Interviewer: A tyrosine on a strand of the target, an N-acetyltransferase domain-containing protein, marks the site for this 65-residue minibinder.

The target is: MLAIVRRYEAAGFRAWPAAAVHYDGTWVVRLTAGHPAKRLNSVNPLDPGDIQHIAERIGRASRRFDAYGRPLTFRISPLSGPDLSRHLDKEGWSIFDESLVMRLPLADAQLDPAMDQIPLKDISRFIGASLKVSGSDVALRPGLSEIIGAIQPEAGLFALEEGSEPLATLICVHDGDLAGLFEIATDRSVRNQGHGRNLILSALKWARLRGAREAWLQVEAGNAPALALYRSLGFEEVYRYHYRRPSGA

The starting binder is: GFTDEDLERLLRMFRILAAERGNEELAEELYDLFRRSNRDEFYRELVKILKKNGVEIYDDDEDEE

Computed backbone of the complex, before any changes:
């Protein structure tokens, strides 16, 4: 079980690279000044047995996060273990943004209805489409450009457009047997017309042709529409994670 | 001294580092070290490799560094 969790967490680190990475025992500390995402700005405990000097290590992490102007955040998965969680409970840390890691085997997935689609080569065009579809702050563009340009595994930048209007966007990262889906967004005004579903299927068709055997993604547990979509495609939960911050953070 | 559990913990740190970086040269370095070393030498050199790559390591004998 824990080996499977380590595999997906590591694939996620490679698929969405933080600007700075520090190794504190088996904790991977990830920090990115150019983008506020928690998965780029968190302490990631990866071994439940690594429980020595917790208070001191939290203090060092806190100073690193302060230097980056980011709130100290822990990503808690099955790899974090009960001892660390009890320590954080005792110190009154918050719990928020519970999320699922889900998977879909690709060998028998019904991808034939999907249109063959070529991913965009222009990172700037993709970011423009993605920010427009999601309604996100255009100030994120420089940070997103650096992050996407730093992805080492093969990345497919997918956008579904009608004329000059982007309708849906996503990134599919092909990493060995895995096809990771990231930054999935659909224009709110055209939701429930199948655009997100169709783009996901096109990206998975692309990845399967390149040798991927399994799709995976991360989604907040409170995102009922996305969960319904992913389950309808055959995605199933593998594990959950959540984030924690110190009291008053 | 060190226990088998201590060694396993260092190997896990190495696997995390290698997986995060996708670096075949690190894997080759460990394999070459394993072939050439007795148990005590392997442990000491593995600690050096991890520290060289920026991994913070905690044990009771930190002053031996």

How do they meet?

Designer: That tyrosine, Y23, touches binder L17, E20 and V55. The binder's first helix lies across target T26 and L46, and a loop runs alongside target residues 23 to 25. All structures and binding outcomes here are computed estimates, with nothing measured.

Interviewer: What do M13Y and I16Q do in that first helix?

Designer: Predicted binding is far weaker. M13 rests on target G25 and T26, and I16 on T26 and L46. The new design has no reliable pose, perhaps because a rigid ring and a polar amide fit this close packing poorly.

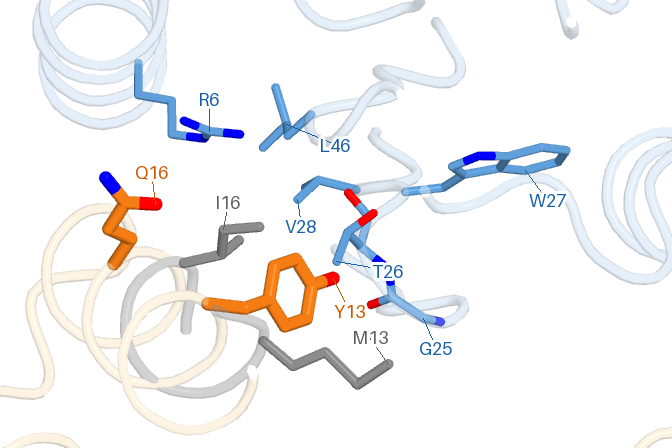
M13Y and I16Q on the earlier pose near target G25, T26 and L46, with old side chains gray, new ones orange and target residues blue. Only one of the repeated predictions is pictured each time, with dashes for its possible hydrogen bonds; the text follows the consensus of the predictions, so the two can differ.

Interviewer: And N53I in the third helix, with V55M and E56V in the loop?

Designer: The design underperforms badly in silico. N53 grazes target Y23, V55 packs against it, and E56 pairs its backbone with target Y23 and G25. The changes may disturb that pairing, but no dependable complex emerges to show it.

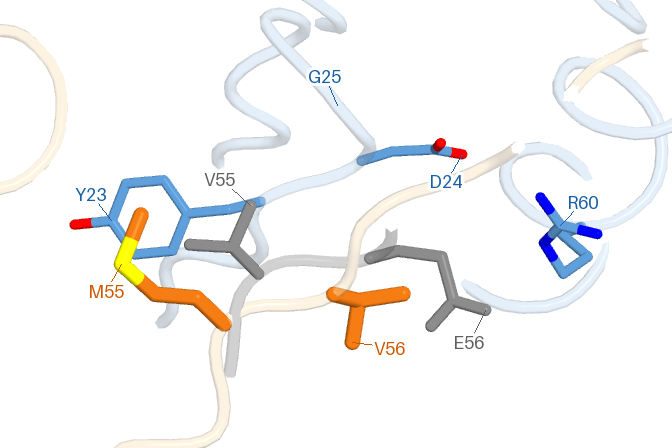
E56V and V55M on the earlier pose, beside target Y23, D24 and G25.

Interviewer: What about I16V with A19S?

Designer: This pair is computed to be favorable and becomes the current lead. The smaller valine still covers target T26 and L46, and S19 retains the backbone hydrogen bond to target R14. Binder E20 gains packing on target Y23, so the helix may settle better.

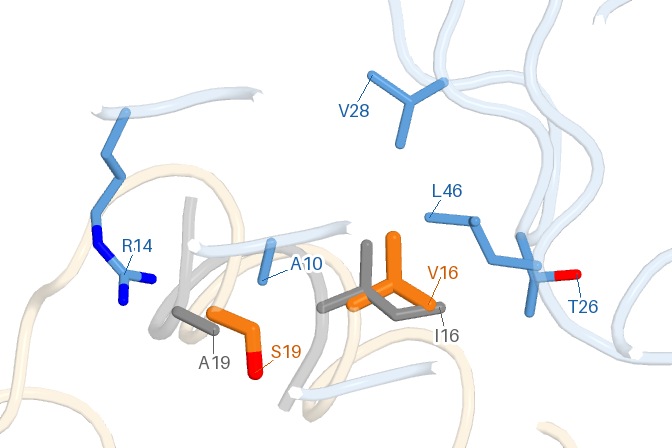
I16V and A19S with target R14, T26 and L46.

Interviewer: How do L17P, E56D and D59E fare?

Designer: They are computed to be strongly unfavorable, and the binder cannot be placed with confidence. Proline probably distorts the helix where L17 meets target Y23. Shortening E56 could also cost its packing on target D24, while D59 only brushes target Q52.

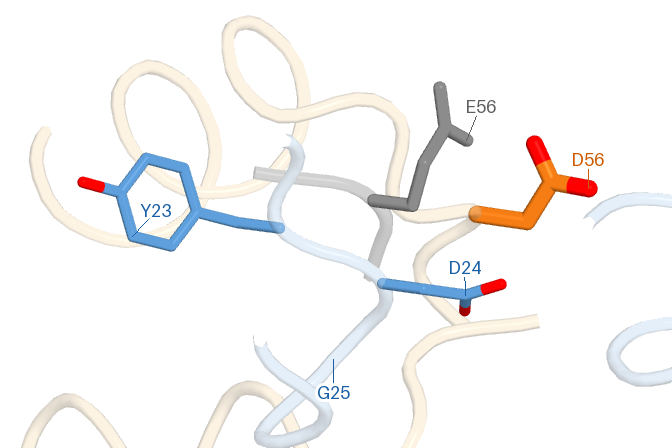
E56D on the earlier pose, beside target Y23, D24 and G25.

Interviewer: And two tyrosines, V16Y and E20Y?

Designer: Predicted binding is much weaker, with no trustworthy pose. V16 fits against target T26 and L46, while E20 lies on target F13 and hydrogen bonds to Y23. Large rings plausibly crowd these positions.

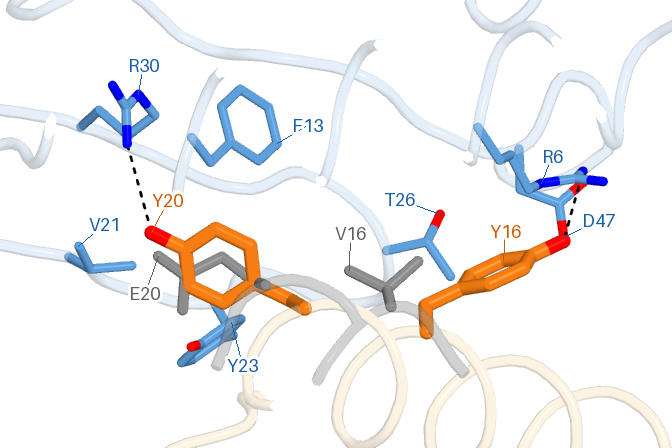
E20Y and V16Y with target F13, Y23 and T26.

Interviewer: What happens with N53F and Y58T?

Designer: The design underperforms the current lead by a wide margin in silico, and its placement is uncertain. N53 is peripheral, but Y58 packs against target H53 and R57 and hydrogen bonds to D24 and R60. Threonine probably lacks the reach to do both.

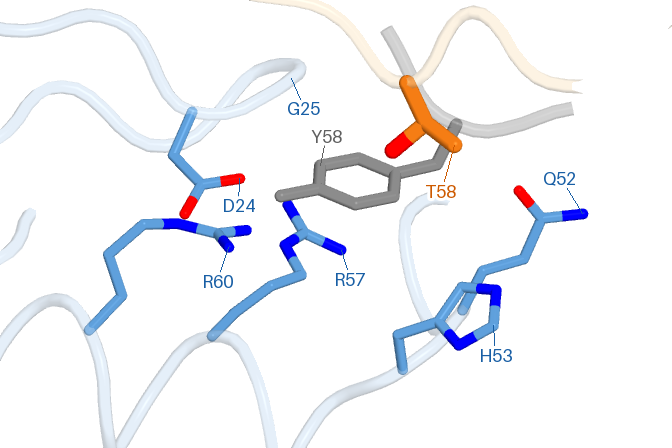
Y58T on the earlier pose, near target D24, H53, R57 and R60.

Interviewer: How about R15E in the first helix and D61S in the tail?

Designer: Predicted binding is stronger, so both carry forward. R15 presses against target R6, positive against positive, and glutamate likely relieves that repulsion, though it scarcely touches R6. Binder R12 now sits by R6 itself and loses its salt bridge to target D47, so the relief seems partial. Position 61 makes no lasting contact.

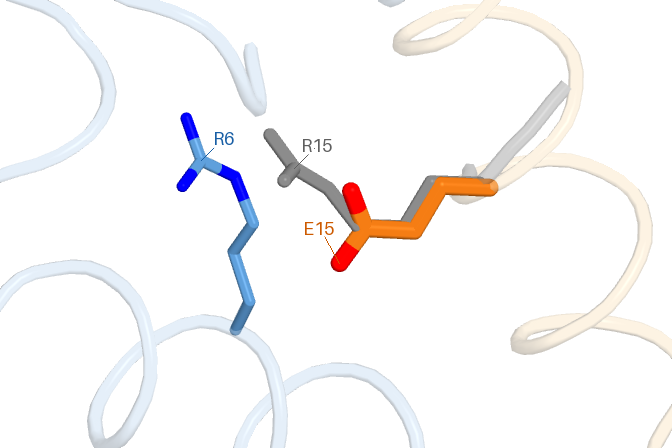
R15E beside target R6.

Interviewer: And K52E in the third helix, with D59L and D60P in the tail?

Designer: This design outperforms in silico and is now the current lead. Binder position 52 stays off the target, and L59 and P60 only skim target Q52. Elsewhere, binder R9 gains a salt bridge to target D50 and a hydrogen bond to the G49 backbone. That could explain the gain, though the contacts don't reveal which mutation prompts it.

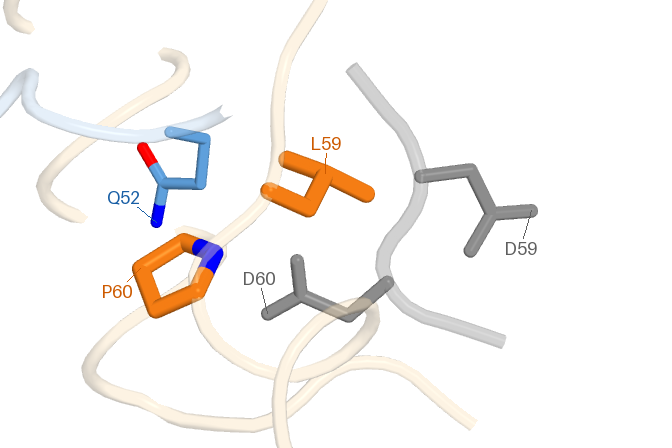
D60P and D59L near target Q52, with the old binder laid onto the new pose.

Interviewer: What comes of M13F with E20T?

Designer: The pair is computed to be unfavorable. The phenylalanine lies on target Y23, leaving methionine's place on G25 and T26. T20 keeps the hydrogen bond to Y23 but loses packing there and on target V21. The pose shifts and binder R9 loses target G49 and D50, which may account for the decline.

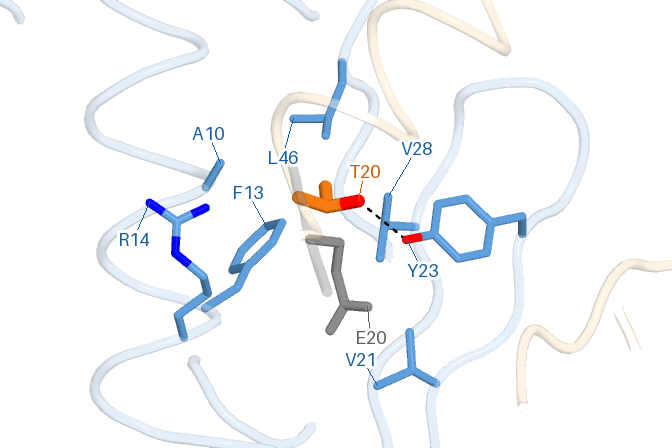
E20T with target F13, V21 and Y23.

Interviewer: And R9S in the first helix, with V55I?

Designer: Predicted binding is far weaker, and no convincing pose remains. In the current lead, R9 forms salt bridges with target D47 and D50 and hydrogen bonds with G49 and Q52. Serine is too short and uncharged to replace it, though the larger isoleucine against target Y23 may also contribute.

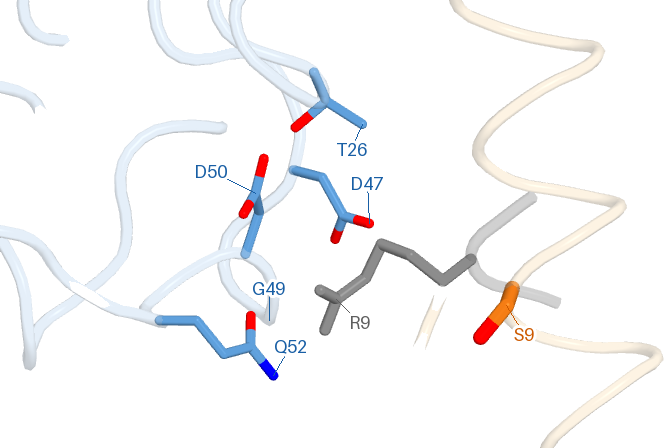
R9S on the earlier pose, near target D47, G49, D50 and Q52.

Interviewer: What about R12D and Y58Q?

Designer: They are computed to be highly unfavorable, leaving the complex unresolved. R12 packs on target R6, T26 and D47, and aspartate would bring a negative charge near D47. Glutamine can hydrogen bond but lacks the ring that Y58 sets against target H53 and R57. Either could matter.

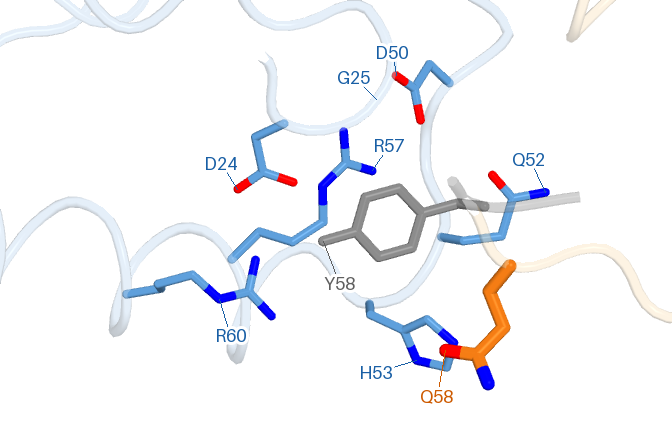
Y58Q on the earlier pose, near target D24, H53, R57 and R60.

Interviewer: And R9A, with E29R in the second helix?

Designer: This design underperforms heavily in silico. Alanine loses the whole R9 network, while position 29 stays clear of the target before and after. Binder R12 regains its salt bridge to target D47, apparently without making up the loss.

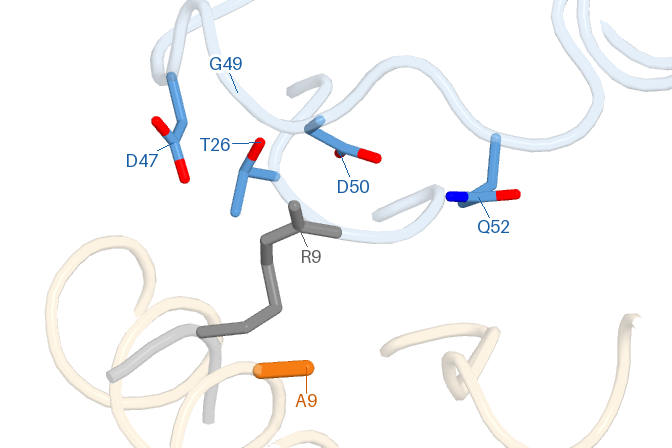
R9A with target D47, G49, D50 and Q52.

Interviewer: How does R9Q do, with D63V in the tail?

Designer: Predicted binding is again much weaker. Glutamine hydrogen bonds to target D47 but cannot form salt bridges, and position 63 loses only a glancing touch on target Q52 and H53. With serine and alanine, this suggests that position 9 needs arginine's reach and charge, although each replacement has a companion mutation.

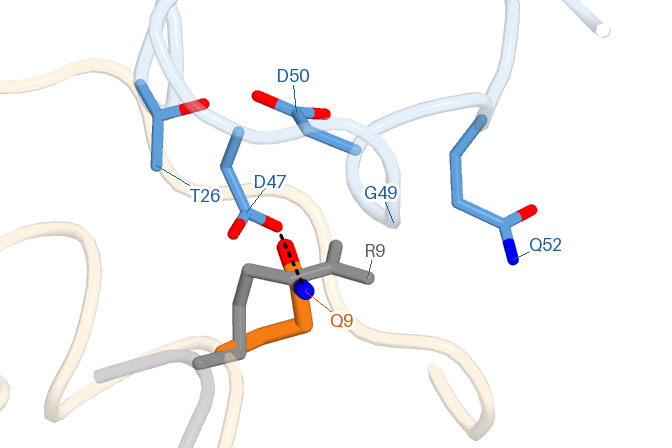
R9Q with target D47, G49, D50 and Q52.

Interviewer: What of R12K, E20D and E56Y?

Designer: The combination is computed to be very unfavorable, with no credible placement. Lysine lacks R12's flat tip for packing by target R6 and D47. Aspartate may fall short of E20's contacts with target F13, V21 and Y23, and tyrosine adds bulk where E56 meets the target backbone. Their effects cannot be separated.

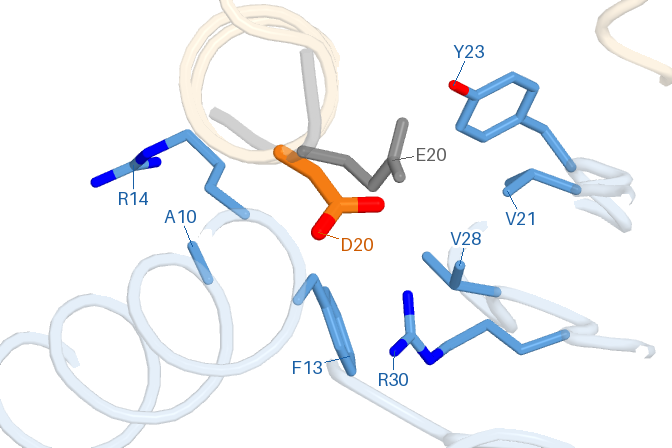
E20D on the earlier pose, near target F13, V21 and Y23.

Interviewer: And E8R with L17V, both in the first helix?

Designer: The design outperforms the current lead in silico and replaces it. Position 8 has no stable target contact either way. V17 still touches target Y23, and binder R21 now joins it there, perhaps because valine leaves more room. Binder E56 gives up its packing on target D24.

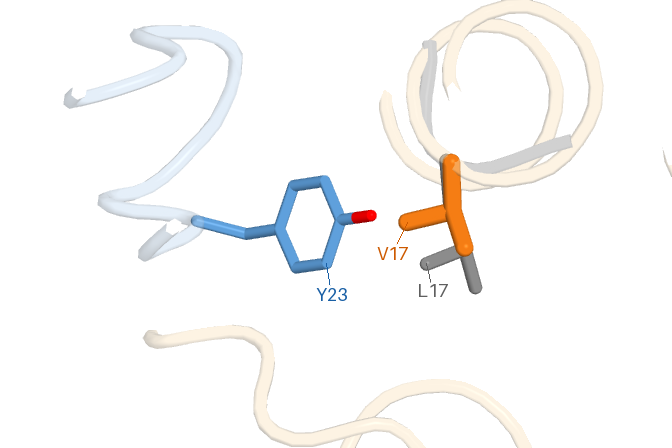
L17V beside target Y23.

Interviewer: Which design is best overall?

Designer: That one, carrying E8R, R15E, I16V, L17V, A19S, K52E, D59L, D60P and D61S. Its modelled interface is confident, and predicted binding is far stronger than at the start.

Its sequence is: GFTDEDLRRLLRMFEVVASERGNEELAEELYDLFRRSNRDEFYRELVKILKENGVEIYLPSEDEE

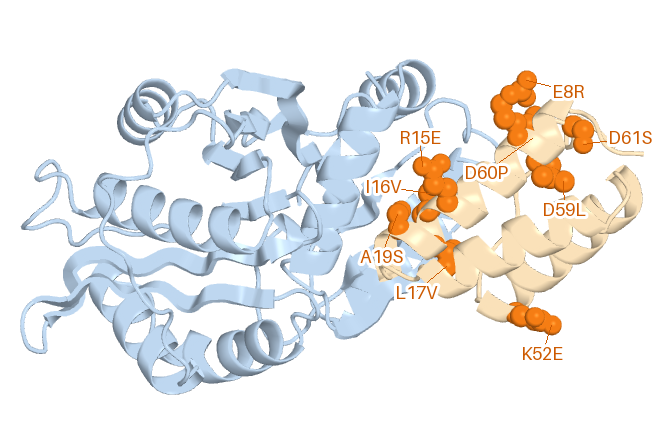
The final complex, with the target pale blue, the binder pale orange and side chains that differ from the start as orange spheres.

Interviewer: So what does this target want from a binder?

Designer: The predictions favor surrounding target Y23 with compact hydrophobic residues, binder V17 and V55, plus E20 and R21 for packing and hydrogen bonds. They favor flexible M13 and small V16 over target T26, and R9 reaching the acidic pair D47 and D50, with binder R12 packed nearby. In the binder's loop, they favor E56 pairing with the target backbone and Y58 spanning target D24 to R60.

They argue against large rings at binder positions 13, 16 and 20, proline within the first helix, shortening R9 or Y58, and positive charge at position 15 beside target R6. Every design combines mutations, so each single preference remains an inference.